A nanobody against a bacterial DsbA-like protein

The surface this nanobody covers is a patchwork of loops, helices and a little strand, with acidic, basic and hydrophobic side chains close together. It belongs to a bacterial DSBA-like thioredoxin domain-containing protein.

Target sequence: MLRVVVYGDFNCPYSCLASSRVDVLLNAGSAQVEWRAVEHDLTIPATGQAVSGDLEVTLDREITEIRSLLRPGERFPIRRPPLRPNTRSAILAFAAAAPEHSDELRRALFAALWFDGRDTGARTVLDELGAPVTDHDPAGVAGAWRDAWLGLERVLVPMLVLPDGYVSRGLGALARLADLADLAPPSRDPA

Starting nanobody: QVQLQESGGGLVQAGGSLRLSCKASGIISDFWFITWYRQAPGKERELVALINIFGDTYTVDSVKGRFTISRDNVQNTVYLEMNNLKPEDTAVYYCNAARYYRDDDYWGQGTQVTVSS

Modelled complex:
């Protein structure tokens, strides 16, 4: 069975699309996916950033680009959230989750922000989304994910690592996940 | 194709200051991150400071309060102001321009900073 690793950040809309395609792949039963959560933008304050001005324009542009990347029949109805959260606490919460609950928590964290507009940097939100935890060291787990991510030649989100060590990055990772998930091929432009 | 050119390095006494510049041949407002890295002889390259397209910044703890990153989108230049320099800041300093979701980042050739005691 194909075994892949995906790196993503919960406040990244491209990572959110990767997460949706991972779910299609998992539901088909054709692969095992290890999701590793990473913090791609270290500049975000602990309280997050309100989405206004240039950030609003940038997020609208990114969402528009993501819609153009959808395959025929693919549904991905994200909305621009009112806030860009700091993801450190969400990453630790995800790293703390028992392995059998990690896919459920991944979906919940992305949906809370990108469908429901909730601040996934807030403890109250994370507590509501929480999954049963294991007694492993979540800071150590998240640190190992970050070290492995930074050890790749070029770090982006999302990133997809195949069993042979081949790395697909960013928009390439999205395209590769779509193909692995057996989504319809992209629409052709009329000539 | 974007080309980056660092400048402003040199020899300086401990406690001194330098201002590094990273000038781009293209428009830097298209890149989500401009990052300064450094690499000392025999050591791995390490992140020093980064600035996003909105002007928000991050600086590693070892240089926090001493180094300041800023950008000028009109001149397509990012600066690293380095104050109270220490011998351990001796390294080649590189700038990098990246979009966090595209595999098309760019590196400069580096500028040497040497801090004497």
């Amino acid at each position: 069975m194909l075994r892949v690793v995906v790196y993503g950040d919960f406040n990244c809309p491209y990572s959110c699309l990767a997460s949706s395609r991972v779910d299609v792949l998992l539901n088909a039963g054709s692969a095992q996916v290890e999701w590793r959560a990473v913090e791609h933008d270290l500049t975000i304050p602990a309280t997050g950033q309100a989405v206004s001005g240039d950030l609003e324009v940038t997020l609208d542009r990114e969402i528009t680009e993501i819609r153009s990347l959808l395959r025929p029949g693919e549904r991905f109805p994200i909305r621009r959230p009112p806030l860009r959260p700091n993801t450190r606490s969400a990453i630790l919460a995800f790293a703390a989750a028992a392995p059998e609950h990690s896919d459920e928590l991944r979906r919940a964290l992305f949906a809370a922000l990108w469908f429901d507009g909730r601040d996934t940097g807030a403890r109250t939100v994370l507590d509501e989304l929480g999954a049963p935890v294991t007694d492993h060291d979540p800071a150590g787990v998240a640190g190992a994910w970050r070290d492995a991510w930074l050890g790749l030649e070029r770090v982006l989100v999302p990133m997809l690592v195949l069993p042979d060590g081949y790395v697909s990055r960013g928009l390439g990772a999205l395209a590769r996940l779509a193909d692995l998930a057996d989504l319809a091929p992209p629409s052709r432009d009329p000539a | 194709q974007v080309q980056l050119q660092e400048s402003g390095g040199g020899l300086v006494q401990a406690g001194g200051s330098l201002r590094l510049s990273c000038k781009a041949s293209g428009i830097i407002s298209d890149f989500w991150f401009i990052t300064w890295y450094r690499q000392a002889p025999g050591k791995e390259r390490e992140l020093v400071a980064l600035i996003n397209i909105f002007g928000d910044t991050y600086t590693v703890d070892s240089v926090k309060g001493r180094f300041t990153i800023s950008r000028d989108n009109v001149q397509n230049t990012v600066y690293l102001e380095m104050n109270n320099l220490k011998p351990e800041d001796t390294a080649v300093y590189y700038c990098n321009a990246a979009r966090y979701y595209r595999d098309d980042d760019y590196w400069g050739q580096g500028t040497q900073v040497t801090v004497s005691s």

Every structure and effect described here comes from computer prediction, and none is measured. Numbering runs sequentially along each chain, without an antibody scheme. Every edit is in the binder, and each mutant is compared with the parent, the best design so far.

1. Do tyrosine 58 to leucine and tyrosine 100 to serine together improve, impair or maintain binding? Prediction: They likely impair it greatly. In the parent, Tyr58 in CDR2 rests on the target's Leu42 and Thr43. Tyr100 in CDR3 meets target Cys12, Tyr14, His40 and Val157, hydrogen bonding to Glu62 and, backbone to backbone, to Val157. The mutant has no reliable placement, so neither lost ring can be singled out.

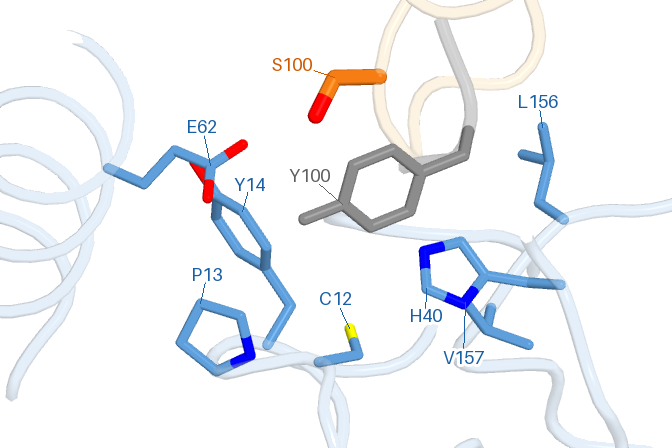
Tyrosine 100 to serine, overlaid on the parent's pose near target Tyr14, His40 and Glu62, with the old side chain gray, the new one orange and target residues blue. Each close-up shows one of several predicted models, with close polar atoms joined by dashes; some don't hold up in repeat predictions, and the text doesn't count them.

2. Does combining phenylalanine 54 to tyrosine with tyrosine 100 to phenylalanine loosen the binder's hold? Prediction: Yes, sharply. Phe54 in CDR2 lies against the target's helical Asp54, Leu55 and Thr58. One edit adds a hydroxyl there, while the other removes the hydroxyl that can bond to target Glu62. Either could be responsible, and the mutant's position is too uncertain to tell.

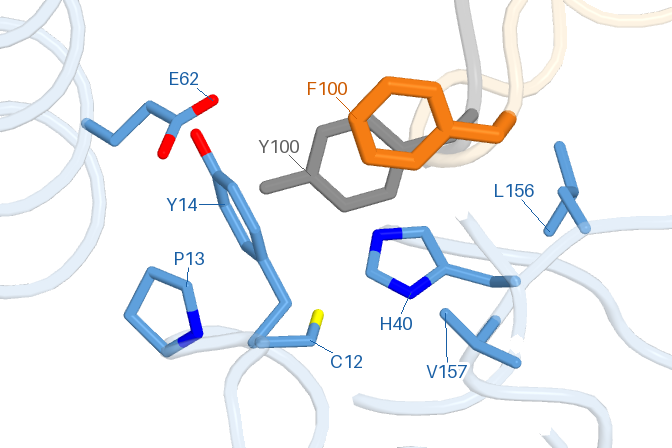
Tyrosine 100 to phenylalanine, with target Cys12, Tyr14, His40 and Glu62.

3. If we introduce aspartate 105 to glutamate, should we expect improvement? Prediction: No, expect a decline. Asp105 in CDR3 forms a salt bridge with target Arg154, and the mutant cannot be placed with confidence. Since the charge is unchanged, the longer reach of the acid may fit poorly.

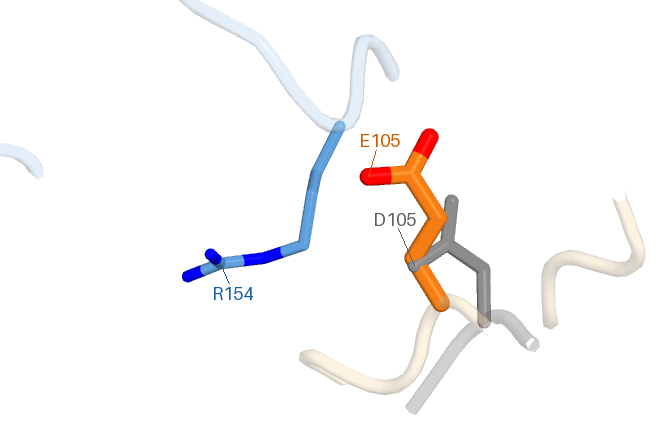
Aspartate 105 to glutamate, beside target Arg154.

4. Is aspartate 56 to asparagine a help, a hindrance or neither for binding? Prediction: A help. Both versions of this CDR2 residue touch target Thr43 and hydrogen bond to Gln49, so the contacts do not explain the gain. A neutral amide may simply cost less to draw out of water. Asn56 carries forward.

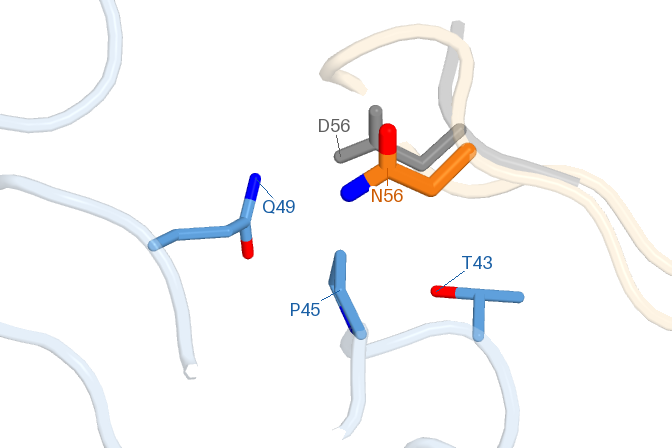
Aspartate 56 to asparagine, with target Thr43, Pro45 and Gln49.

5. Is the tyrosine 101 to valine mutant worth making for tighter binding? Prediction: Yes, likely worth it. Valine keeps this CDR3 position's contacts with target Tyr14 and Leu171, including the backbone hydrogen bond to Leu171, which suggests that a compact hydrophobic group suffices. The gain comes despite lost hydrogen bonds from binder Trp32 to Asp41 and from binder Tyr100 to Glu62 and Val157, though Tyr100 now leans on Glu62. Val101 stays.

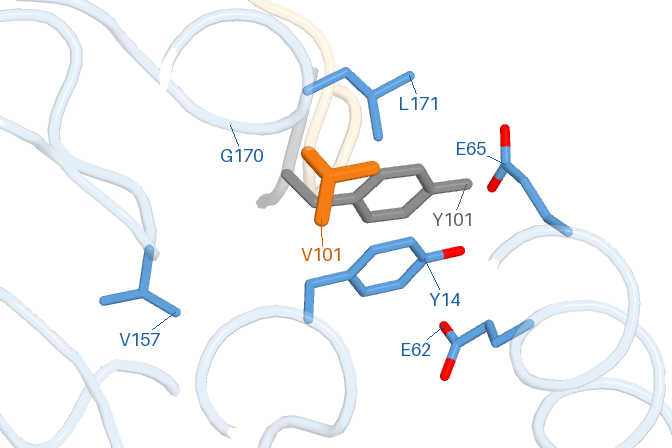
Tyrosine 101 to valine, with target Tyr14, Gly170 and Leu171.

6. Does arginine 102 to alanine improve, impair or maintain binding? Prediction: It likely impairs it severely. Arg102 in CDR3 pairs with target Glu65 and lies along Leu171, whereas alanine only grazes Leu156. The hydrogen bonds lost in the previous mutant return without compensating, so the arginine's charge, reach or both appear to matter more.

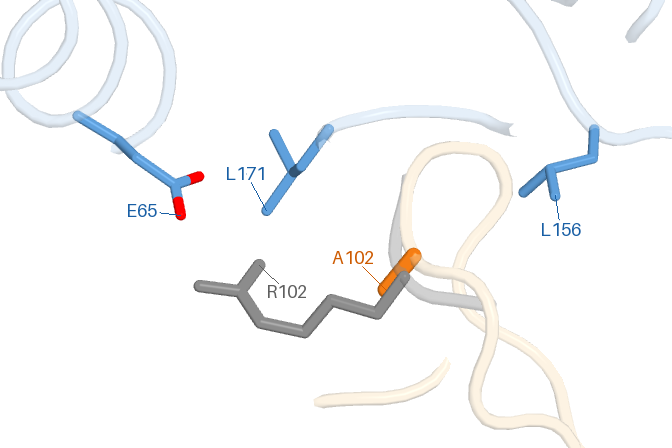
Arginine 102 to alanine, with target Glu65, Leu156 and Leu171.

7. Do tyrosine 100 to phenylalanine and aspartate 103 to asparagine weaken the hold? Prediction: Yes, greatly. The parent's Tyr100 touches target Cys12, Tyr14, His40 and Glu62, while Asp103 in CDR3 contacts Arg169 and makes a salt bridge with Arg154. Neutralizing an acid beside these arginines is plausibly costly, but the edits come together and yield no dependable pose.

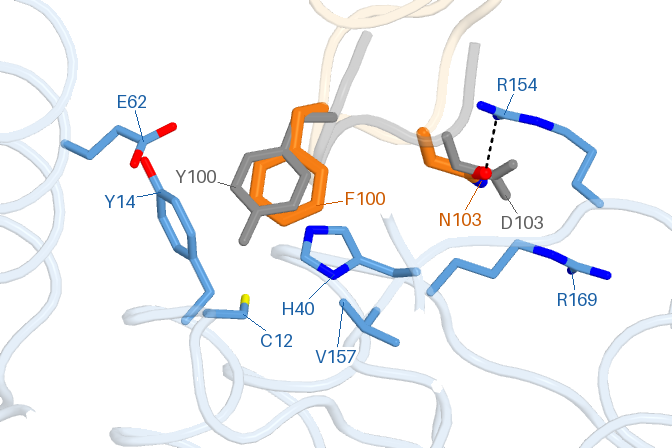
Tyrosine 100 to phenylalanine and aspartate 103 to asparagine, with target Tyr14, His40, Arg154 and Arg169.

8. With phenylalanine 54 to isoleucine and aspartate 104 to valine, should the binder improve? Prediction: Yes, improvement is expected. Ile54 stays against target Asp54 and Leu55 but gives up Thr58, so a ring seems unnecessary here. Position 104 in CDR3 has no consistent target contact before or after. The contacts do not reveal which edit helps, and both are kept.

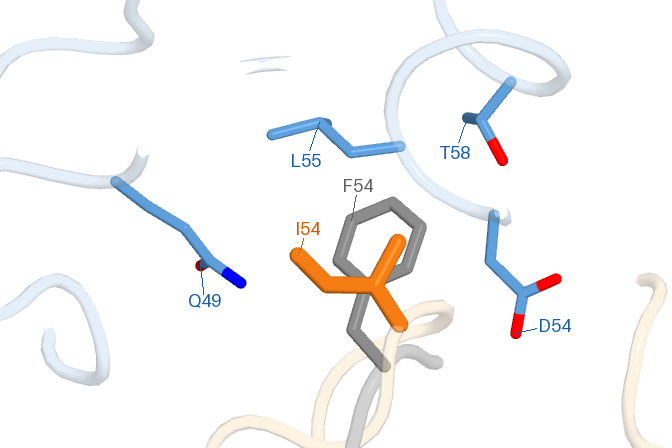
Phenylalanine 54 to isoleucine, with target Asp54, Leu55 and Thr58.

9. What is the verdict on phenylalanine 33 to valine: help, hindrance or neither? Prediction: A major hindrance. Phe33 in CDR1 presses against the target's loop residues His40 and Asp41. Valine is probably too short to fill that space, and the mutant finds no convincing fit.

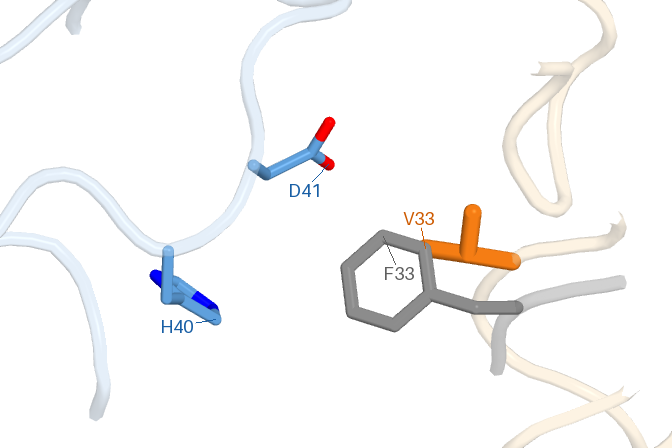
Phenylalanine 33 to valine, with target His40 and Asp41.

10. Is asparagine 52 to leucine worth synthesizing if the goal is tighter binding? Prediction: No, it probably binds far worse. The parent's Asn52 in CDR2 hydrogen bonds to target Asp41 and Thr43. Leucine is similar in size but cannot make these bonds, which may be why its complex is poorly defined.

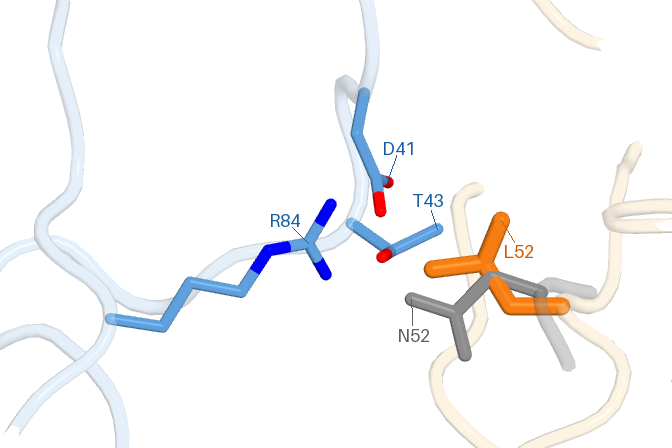
Asparagine 52 to leucine, overlaid on the parent's pose near target Asp41, Thr43 and Arg84.

11. Does tryptophan 32 to tyrosine improve, impair or maintain binding? Prediction: It likely improves it. In the parent, Trp32 in CDR1 rests on target Thr58. Tyrosine trades that contact for a hydrogen bond to Arg84, whose polar tip may be well served by a hydroxyl. Tyr32 joins the parent.

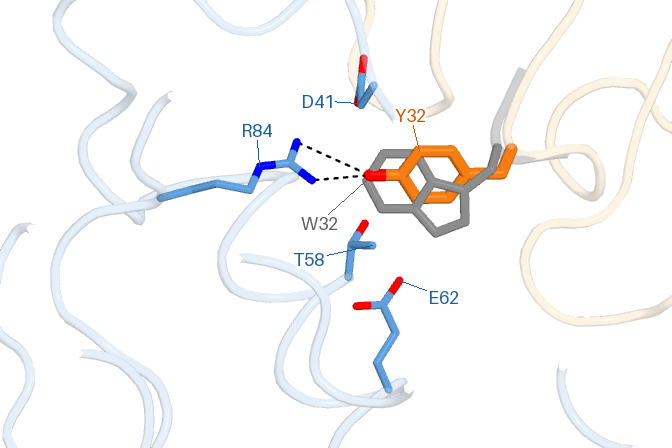
Tryptophan 32 to tyrosine, with target Asp41, Thr58 and Arg84.

12. Does aspartate 105 to isoleucine reduce the binder's hold? Prediction: No, the hold is about the same. Isoleucine still touches target Arg154 without the salt bridge, and a hydrogen bond between binder Tyr100 and target His40 disappears. Together with the glutamate mutant, this suggests that fit matters more than charge at 105. The parent keeps Asp105.

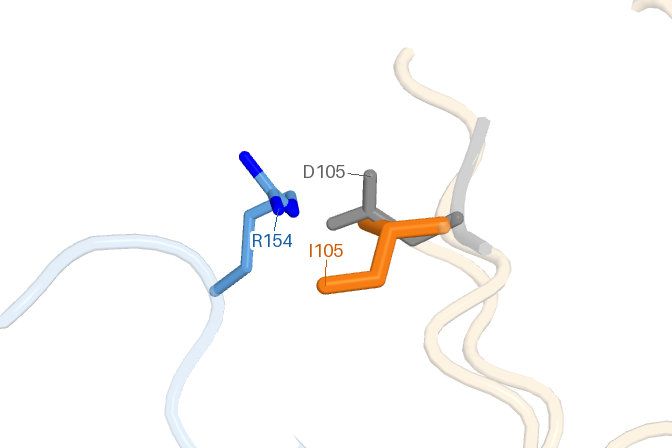
Aspartate 105 to isoleucine, beside target Arg154.

13. If we introduce tyrosine 32 to arginine and arginine 102 to proline, should we expect improvement? Prediction: No, expect a steep decline. Arg32 puts a positive charge where tyrosine bonds to target Arg84. Pro102 cannot pair with target Glu65 and constrains the loop. No trustworthy pose emerges, though the alanine mutant suggests that losing Arg102 could be enough.

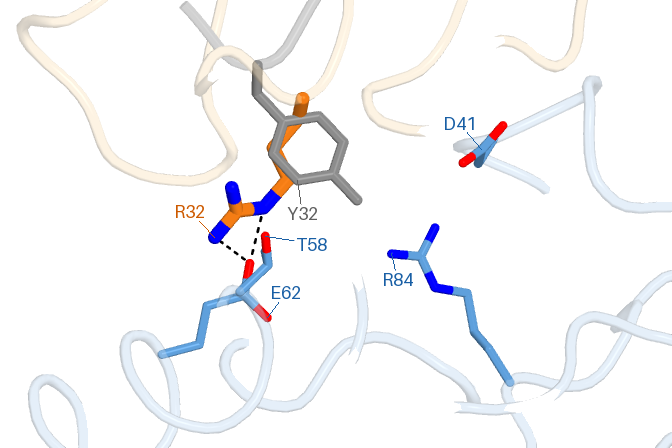
Tyrosine 32 to arginine, with target Asp41, Glu62 and Arg84.

14. Are tyrosine 58 to serine and tyrosine 100 to phenylalanine a help, a hindrance or neither? Prediction: A large hindrance. Ser58 still reaches target Leu42 and Thr43, with less surface to offer. Phe100 stays against Cys12 and His40 and gains Leu156 and Val157, but loses Tyr14 and the hydrogen bond to His40. Binder Tyr32 adds a bond to Asp41, without rescuing the mutant. Either edit could account for the drop.

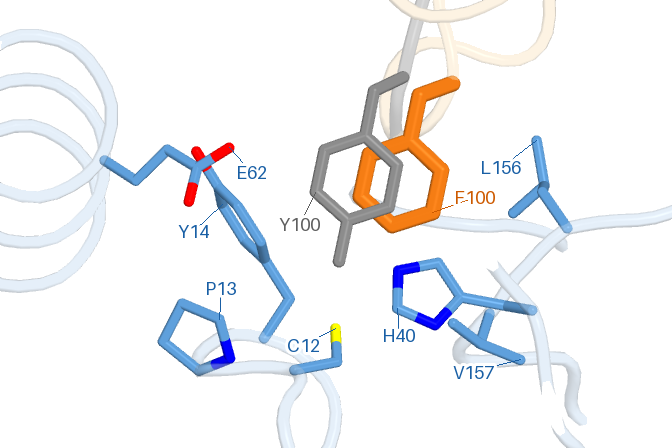
Tyrosine 100 to phenylalanine, with target Cys12, His40, Leu156 and Val157.

15. Is a mutant with arginine 99 to tyrosine and tyrosine 100 to glutamate worth making for tighter binding? Prediction: Yes, likely worth it. Neither residue at 99 in CDR3 steadily touches the target. Glu100 keeps target Tyr14, loses Cys12 and His40, and sits against Glu62, where like charges should repel. These contacts do not explain the gain, and neither edit can claim it alone. Both carry forward.

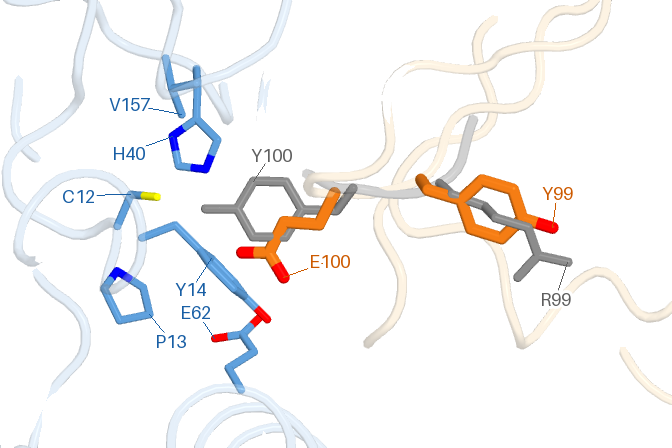
Arginine 99 to tyrosine and tyrosine 100 to glutamate, with target Tyr14, His40 and Glu62.

Mutant 15 is the best design overall, with a confidently modelled interface and far better predicted binding than the start. Its edits leave it with Tyr32, Ile54, Asn56, Tyr99, Glu100, Val101 and Val104.

Final nanobody: QVQLQESGGGLVQAGGSLRLSCKASGIISDFYFITWYRQAPGKERELVALINIIGNTYTVDSVKGRFTISRDNVQNTVYLEMNNLKPEDTAVYYCNAAYEVRDVDYWGQGTQVTVSS

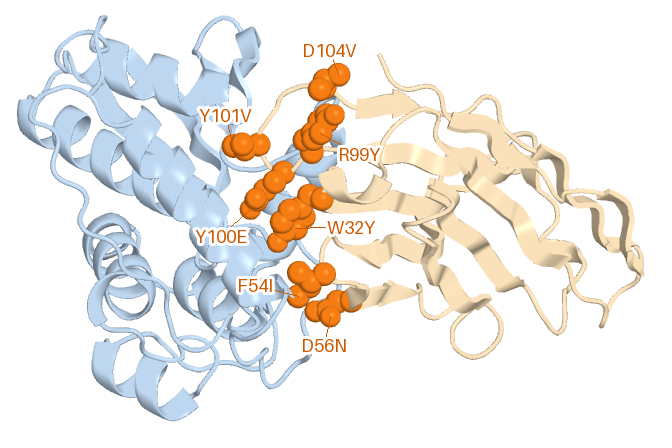
The final complex, with the target pale blue, the binder pale orange and side chains that differ from the start as orange spheres.

Along the target's loop from His40 to Thr43, the predictions favor a large aromatic at binder position 33 and a hydrogen-bonding amide at 52, with Leu50 and Tyr58 covering target Leu42 and Thr43. They also favor tyrosine at 32 for target Arg84, a neutral amide at 56 for Gln49, and compact valine at 101 for Tyr14 and Leu171. Isoleucine serves at 54, against target Leu55.

The predictions support keeping binder Arg102, although its salt bridge to Glu65 is not evident in the final model, and more tentatively Asp103, opposite target Arg154 and Arg169. They argue against valine at 33, leucine at 52, alanine at 102 and glutamate at 105, where charge appears optional. Position 100 remains unresolved: serine and phenylalanine appear only in much poorer mutants and glutamate in a better one, but always alongside another edit.